# Fitting a minibinder to the helices of FliH

A surface that mixes oily and charged side chains poses a chemical problem: a binder must cover the nonpolar parts without leaving nearby charges cut off from both water and a partner. The site here is such a surface, formed mostly by helices of the flagellar assembly protein FliH from Terriglobia.

Target sequence: MAEALRAFAQKTNEYYSRAEIELVHLALAIAAKILHREAQVDRMLVAALVKVAMEKLQHGTTATVRVRPEEVGDWNRYFEGNANREIRLEVKADPLVEAHNCILETELGTTELGLDAQLKEIEQGFFDLLAQRPDQK

The binder has 80 residues and three helices.

Starting sequence: SDDDDDAELKKALIAIDRLLKDAAKKNDPRVAKLFRMLRRIVQILMILIDNGGNDREAFEAVLKQLQEIKDIAGIDAANQ

A model of the two together, with the target as the first chain:
Amino acid sequence: MAEALRAFAQKTNEYYSRAEIELVHLALAIAAKILHREAQVDRMLVAALVKVAMEKLQHGTTATVRVRPEEVGDWNRYFEGNANREIRLEVKADPLVEAHNCILETELGTTELGLDAQLKEIEQGFFDLLAQRPDQK
Amino acid sequence: SDDDDDAELKKALIAIDRLLKDAAKKNDPRVAKLFRMLRRIVQILMILIDNGGNDREAFEAVLKQLQEIKDIAGIDAANQ
């Protein structure tokens, strides 16, 4: 009797955990659909990813944004209107970068910034935390 | 059509928001915070749909919330 109840409770918990993972996936999939549609309408919305990332950088950091060659002008205009005097930012052409994507380089490292990359990192972070619940310390 | 798509997306987001609220209530404080942050994103996405895509501040707010979730996911490593 007690073993059967314990096994049922464990199965029920496993079901709820899978449902939570699927809920996160579904929420992020819908977010991706909406955000990509918005990025098609306003091409410089992706530049906001750099702006948000720069808010986390330490004062005085130098950063380089690599974008497609034909986008350099638009990116320079965006950051002239949104100058951040705490961060020194440079825009460079890189023909290997995909359209409406960018690579942020700082002295601390290099990060690809695109909507899909950000959403995937967040999905993975959710799954890691849900799987690695540190409750025994 | 596009208008019908927006209505269906908003209905899905409303349903997802309710499910995220329940998930937050059923979990410990660390996980509950992540579900509440995802709720904020869902609520901002509904605003983006309502505004027809002409709300750069809402778009930036979604991106900021996504970055904060990413940071929280790495907080134990960063706090080491």

Every effect described here rests on a model's assessment of a predicted interface, so structures and outcomes are computed rather than measured. Each variant is built from, and compared with, the best design so far.

## Leu19Trp/Leu34Lys/Asp71Glu

What does a swap in each helix do? This variant is predicted to bind far worse and has no reliable pose. In the starting design, Leu19 rests on target Leu23, Leu34 covers target Phe126 and Leu129, and Asp71 forms a salt bridge with target Lys56. Placing lysine's charge against nonpolar side chains is a plausible cost, though the swaps cannot be separated.

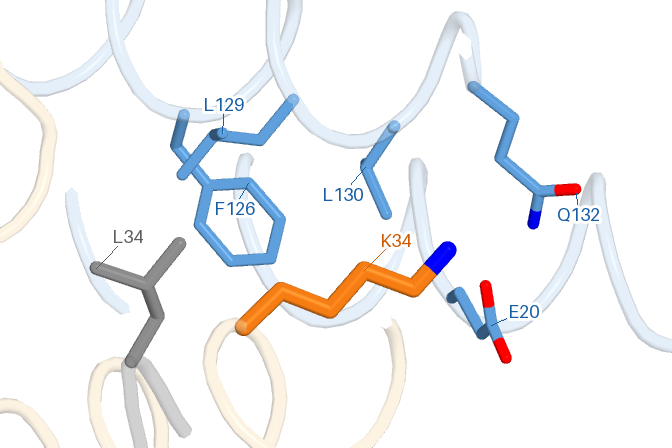
Leu34Lys near target Phe126 and Leu129, with the old side chain gray, the new one orange and target residues blue. Throughout, dashed lines are the polar contacts of just the one model drawn; only those that persist from model to model count as bonds in the text.

## Asn27Ser/Arg30Pro/Phe59Arg

How do serine, proline and arginine fare here? Predicted affinity decreases sharply, and the binder cannot be placed with confidence. Originally, loop residue Asn27 hydrogen bonds to target Glu20 and Arg133, while Phe59 in helix 3 lies against target Leu35, Glu38, Leu45 and Leu115. Arginine probably suits those leucines poorly, and proline may disturb helix 2.

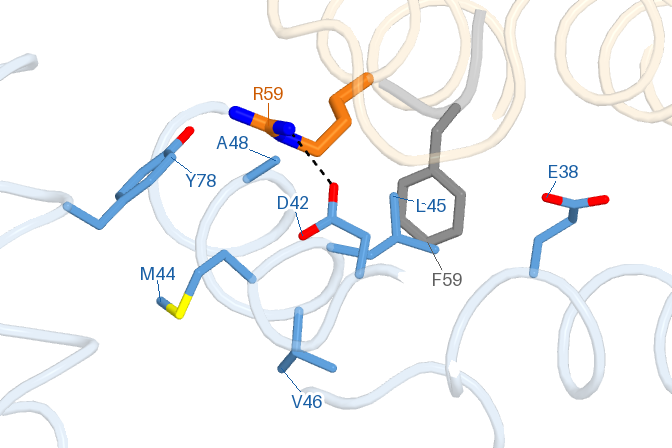
Phe59Arg beside target Glu38, Leu45 and Val46.

## Leu20Tyr/Phe35Trp/Leu63Arg

What happens when three nonpolar residues grow larger and more polar? The combination is computed to be highly unfavorable, with no dependable pose. Before the swaps, Leu20 touches target Leu23, Phe35 meets target Glu20, Val24, Phe126 and Leu130, and Leu63 sits on target Ala48 and Leu49. Crowding or a buried charge could be responsible.

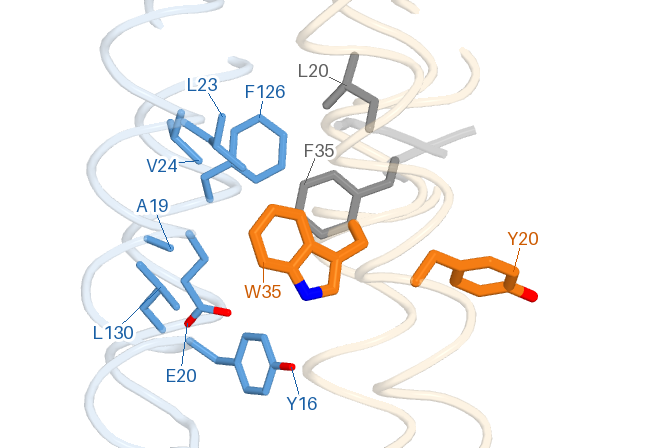
Phe35Trp and Leu20Tyr around target Glu20, Leu23, Val24 and Phe126.

## Leu13Asp/Leu20Phe/Phe59Leu

What if helix 1 gains an acid and a ring while helix 3 gives up a ring? The variant ranks worse. Asp13 and Phe20 lose the leucines' contacts with target Ile30 and Leu23, respectively. Leu59 still reaches target Glu38 and Leu45, but not Leu35 or Leu115.

Binder Asn54 gains a backbone hydrogen bond to target Glu38, but Asp6 loses its salt bridge to target Arg37, and Ile16 leaves target Leu26 and Ala27. This suggests that helix 1 loosens.

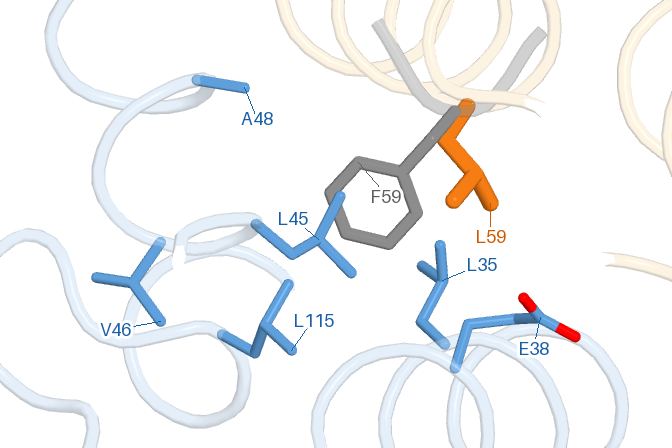
Phe59Leu among target Leu35, Glu38, Leu45 and Leu115.

## Arg30Lys/Phe35Leu/Phe59Leu

Do swaps that preserve charge and nonpolar character matter? These are predicted to be severely damaging, leaving the pose uncertain. Binder Arg30 only grazes target Arg133, whereas both phenylalanines make broad contacts that smaller leucines may not reproduce. The previous variant retains a pose with Phe59Leu, so that swap is probably not the whole explanation.

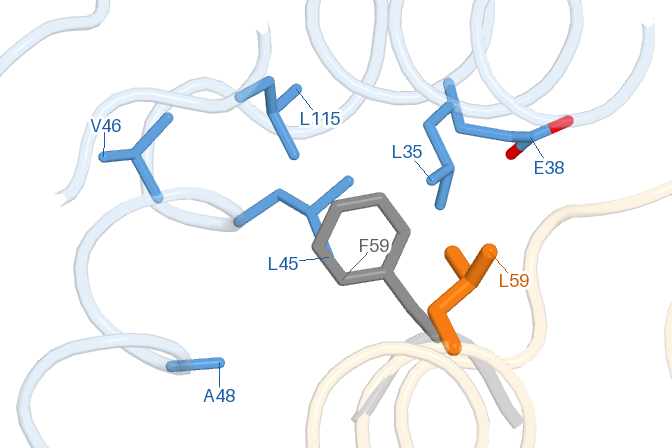
Phe59Leu with target Leu35, Leu45, Val46 and Ala48.

## Asp6Glu/Val31Leu/Gln67Gly

What comes of two longer side chains and a glycine? The variant ranks far worse and lacks a trustworthy pose. In the starting design, Asp6 pairs with target Arg37, Val31 brushes target Leu130 and Arg133, and Gln67 lies against target Val52 and Lys56. These contacts offer no clear explanation, though flexible glycine may destabilize helix 3.

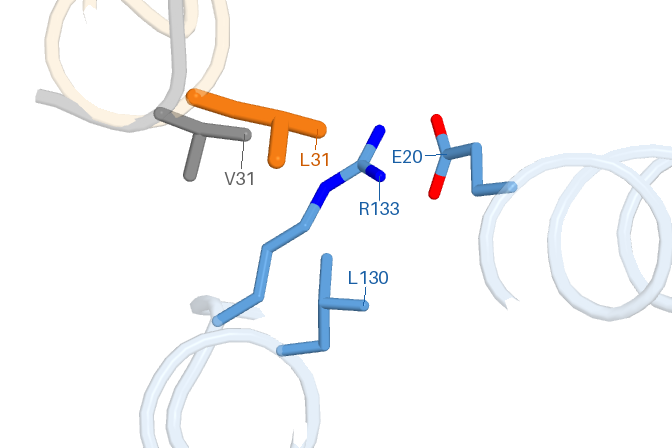
Val31Leu near target Glu20, Leu130 and Arg133.

## Asp5Glu

What does one extra methylene group early in helix 1 do? The variant is predicted to bind better. Asp5 has no lasting contact, whereas Glu5 rests against target Lys33 and forms salt bridges with it and target Arg37. The longer side chain apparently brings the same charge within reach of its partners. Asp5Glu is carried forward.

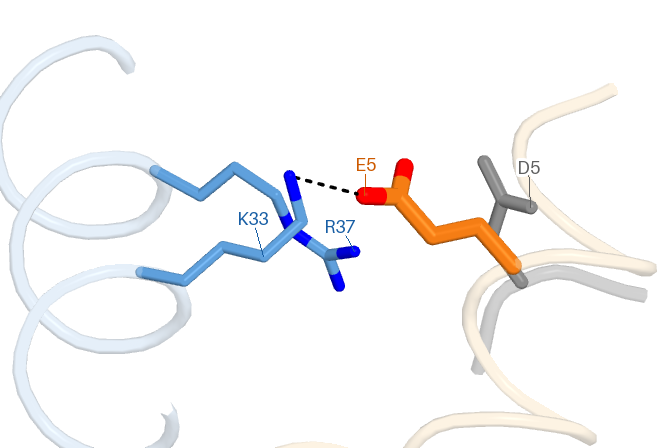
Asp5Glu beside target Lys33 and Arg37.

## Leu9Phe/Arg56Leu/Ala77Lys

How does a ring in helix 1 combine with rearranged charges in helix 3? The swaps are predicted to be tolerated, with about the same affinity, and are not kept. Phe9 extends leucine's contact with target Lys33 to target Ile30 and Ile34, but binder Glu5 loses hold of that lysine. Leu56 stays on target Leu45 without arginine's salt bridge to target Asp42, and binder position 77 still makes no steady contact. Gains and losses may cancel.

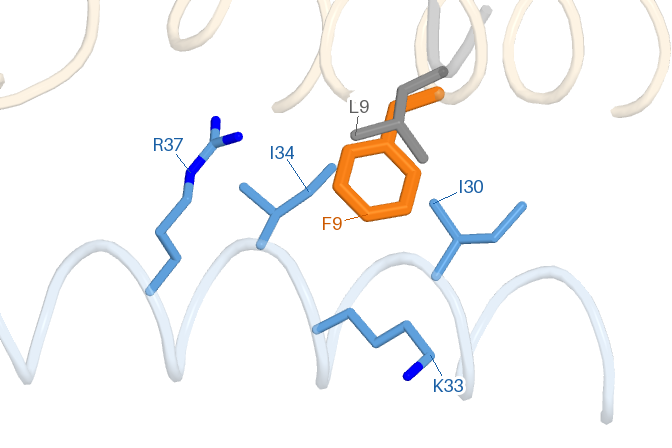
Leu9Phe alongside target Ile30, Lys33 and Ile34.

## Leu9Met/Leu38Tyr/Lys70Leu

What follows from replacing two leucines and adding another? Predicted affinity decreases. Met9 adds contact with target Ile34, and Tyr38 with target Leu28. However, Leu70 cannot make lysine's hydrogen bond to target Gln118 or its salt bridge to target Glu121, and binder Glu5 loses its bridge to target Arg37. The lost polar links may outweigh the added packing.

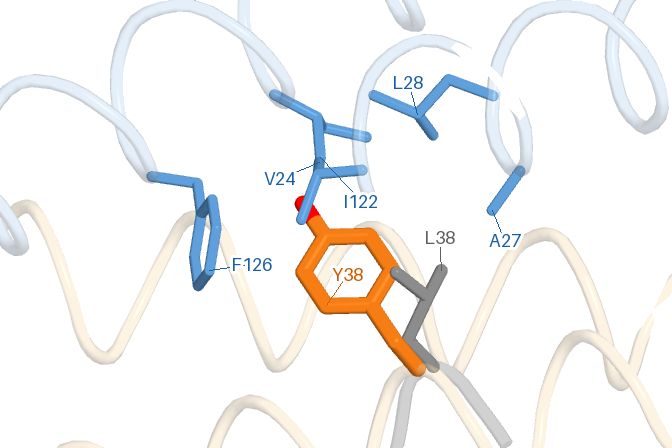
Leu38Tyr among target Val24, Leu28 and Phe126.

## Asp6Pro/Asn54Ser/Ile69Asn

How does the binder respond to swaps in helix 1, a loop and helix 3? It is predicted to bind far worse, and its pose shifts. Ser54 gains a hydrogen bond to target Asp42, but Pro6 gives up the salt bridge to target Arg37. Asn69 sets a polar amide against target Phe126, which also loses contact with binder Phe35. Poorer cover for that ring and a proline within a helix are both plausible costs.

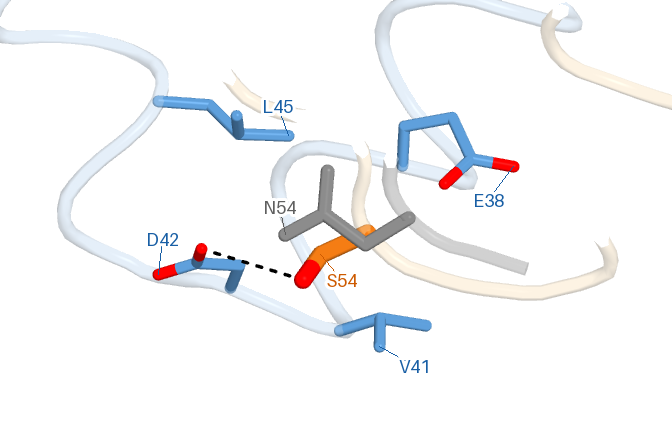
Asn54Ser near target Glu38, Val41 and Asp42.

## Arg30Gln/Asn54Thr/Leu66Ala

What about two polar swaps and an alanine? Together they are computed to be strongly unfavorable, and no clear pose emerges. In the best design so far, Arg30 leans on target Leu129, Asn54 skims target Glu38 and Asp42, and Leu66 in helix 3 meets target Leu119 and Ile122. Alanine may leave a cavity beside that nonpolar pair.

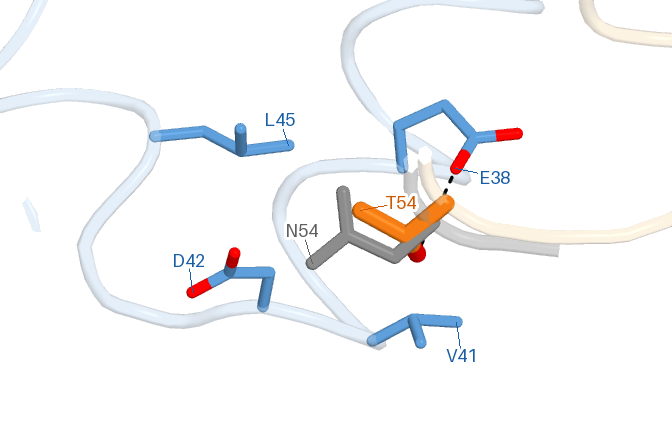
Asn54Thr beside target Glu38, Asp42 and Leu45.

## Leu38Phe/Phe59Trp/Ile69Tyr

How do larger aromatic side chains suit helices 2 and 3? Predicted affinity decreases greatly, and the binder's placement is unresolved. Beforehand, Leu38 and Ile69 both touch target Phe126, while Phe59 fits against target Leu35, Glu38 and Leu45. These spots may lack room for so much added bulk at once.

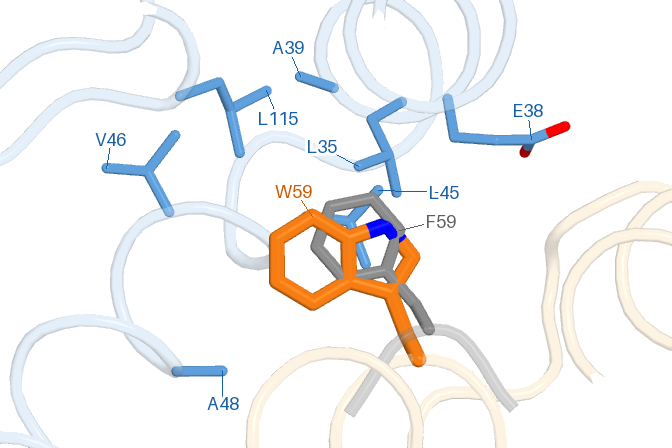
Phe59Trp among target Leu35, Glu38 and Leu45.

## Leu20Val/Arg30Tyr/Leu48Gly

What if two leucines shrink and an arginine becomes aromatic? The variant ranks far worse, without a reliable pose. Before the swaps, Leu20 contacts target Leu23, Arg30 contacts target Leu129, and Leu48 lightly brushes target Ile34, Leu35 and Glu38. Valine and especially glycine favor helices less than leucine does, so the binder's own fold may suffer.

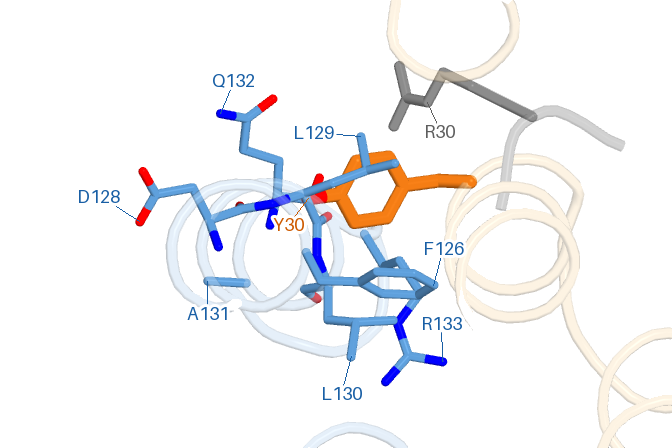
Arg30Tyr near target Leu129 and Arg133, with the variant laid onto the earlier design's pose.

## Ala23Phe/Leu48Ile/Ala73Val

What if two alanines grow and a leucine changes its branching? Predicted affinity increases. Phe23 in helix 1 settles against target Glu20 and Leu23, which alanine scarcely reaches. Ile48 makes fuller contact with target Glu38, and Val73 keeps target Gly125 while adding Leu129.

Some packing by binder Phe35 and Leu45 is lost, but filling loosely occupied spots may more than compensate. No single swap can be credited, and all three are carried forward.

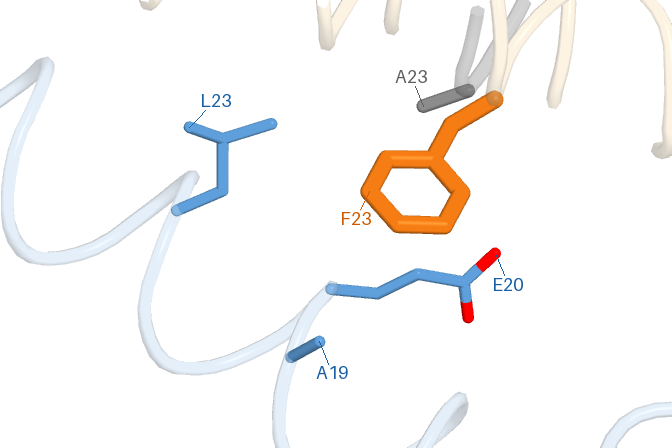
Ala23Phe beside target Ala19, Glu20 and Leu23.

## Asp6Asn/Arg56Lys/Gln67Ala

What comes of neutralizing an acid and shortening two helix 3 side chains? The combination is predicted to be advantageous, and all three swaps are kept. Asn6 replaces the salt bridge to target Arg37 with a hydrogen bond. Binder Lys56 stays on target Leu45 but lacks the bridge to target Asp42. Ala67 trades contact with target Val52 for a backbone hydrogen bond to target Lys56. The contacts do not readily explain the gain, though alanine's preference for helices may contribute.

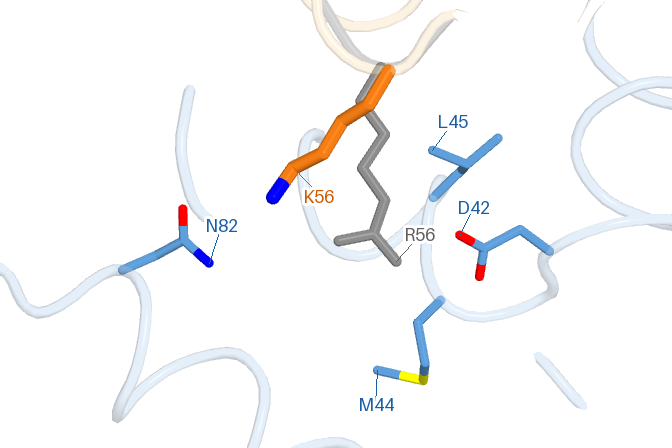
Arg56Lys near target Asp42, Met44 and Leu45.

## Leu9Ala/Lys56Tyr/Ile69Val

How do two smaller nonpolar residues and a tyrosine fare? This variant is predicted to bind worse. Leu9 by now spans target Ile30, Lys33 and Ile34, whereas Ala9 holds none of them, and binder Glu5 also stops resting against that lysine. Tyr56 and Val69 keep their predecessors' partners, making position 9 the likeliest source of the loss.

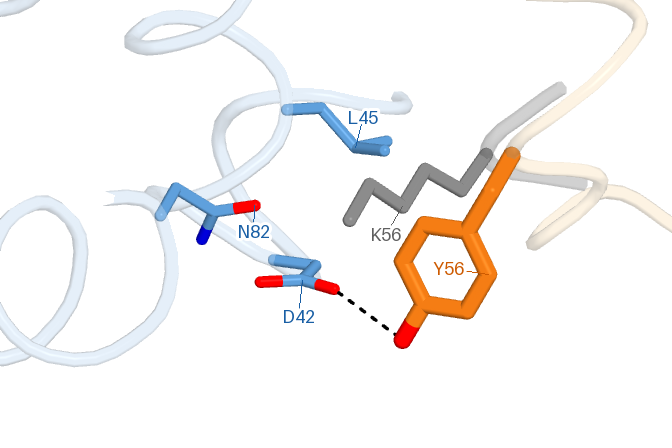
Lys56Tyr beside target Asp42, Leu45 and Asn82.

## Ile16Gln/Asn27Ile/Asn54His

What happens when helix 1 gains an amide and two loops give theirs up? The swaps are computed to be unfavorable and are not kept. Gln16 retains target Leu26 and Ala27 but loses Leu23, and Ile27 cannot make asparagine's hydrogen bonds to target Glu20 and Arg133. His54 keeps a backbone hydrogen bond to target Glu38 and adds contact with target Val41, apparently too little to compensate.

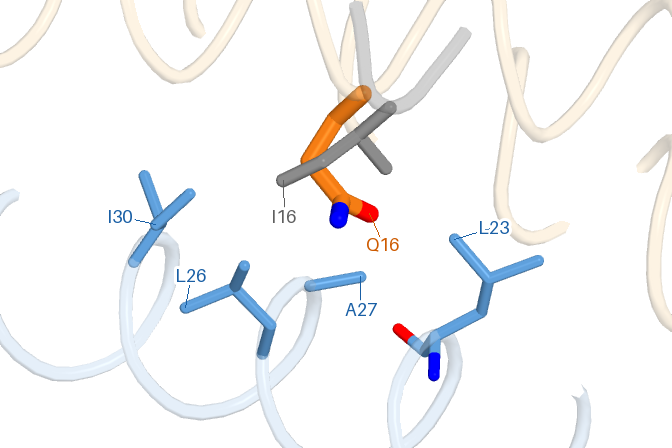
Ile16Gln among target Leu23, Leu26 and Ala27.

## What FliH wants from a binder

The best design overall carries Asp5Glu/Asp6Asn/Ala23Phe/Leu48Ile/Arg56Lys/Gln67Ala/Ala73Val. It is predicted to bind far better than the starting design, with a confidently modelled interface.

Final sequence: SDDDENAELKKALIAIDRLLKDFAKKNDPRVAKLFRMLRRIVQILMIIIDNGGNDKEAFEAVLKQLAEIKDIVGIDAANQ

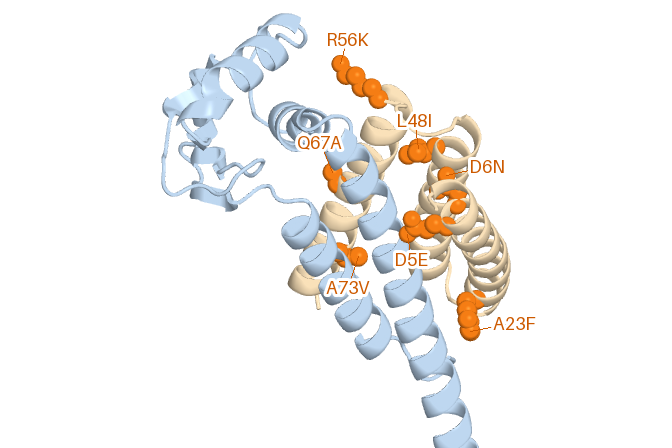
The final complex, with the target pale blue, the binder pale orange and side chains that differ from the start as orange spheres.

The predictions favor a nonpolar face spread across all three binder helices. Leu9, Leu13, Ile16, Leu19, Leu20 and Phe23 follow the target helix between Glu20 and Ile34. Binder Leu34, Phe35, Leu38 and Ile69 surround target Phe126, and binder Leu45 and Ile49 meet target Ile34. In helix 3, Phe59, Leu63 and Leu66 cover target Leu35, Leu45, Leu49 and Ile122.

Around that face, the predictions favor polar groups that reach their partners: glutamate at binder position 5 for target Lys33 and Arg37, asparagine at 27 for target Glu20 and Arg133, and lysine at 70 for target Gln118 and Glu121. Salt bridges from binder positions 6 and 56 appear dispensable.

Only Asp5Glu is tested alone, so the other lessons are inferences from combinations. Variants rank lower when they replace binder Phe59, put polar groups on the nonpolar face, cut contacting leucines to alanine, or add glycine or proline to a helix. The predictions favor adding bulk where a small side chain falls short of the target, while preserving the shapes that already fit.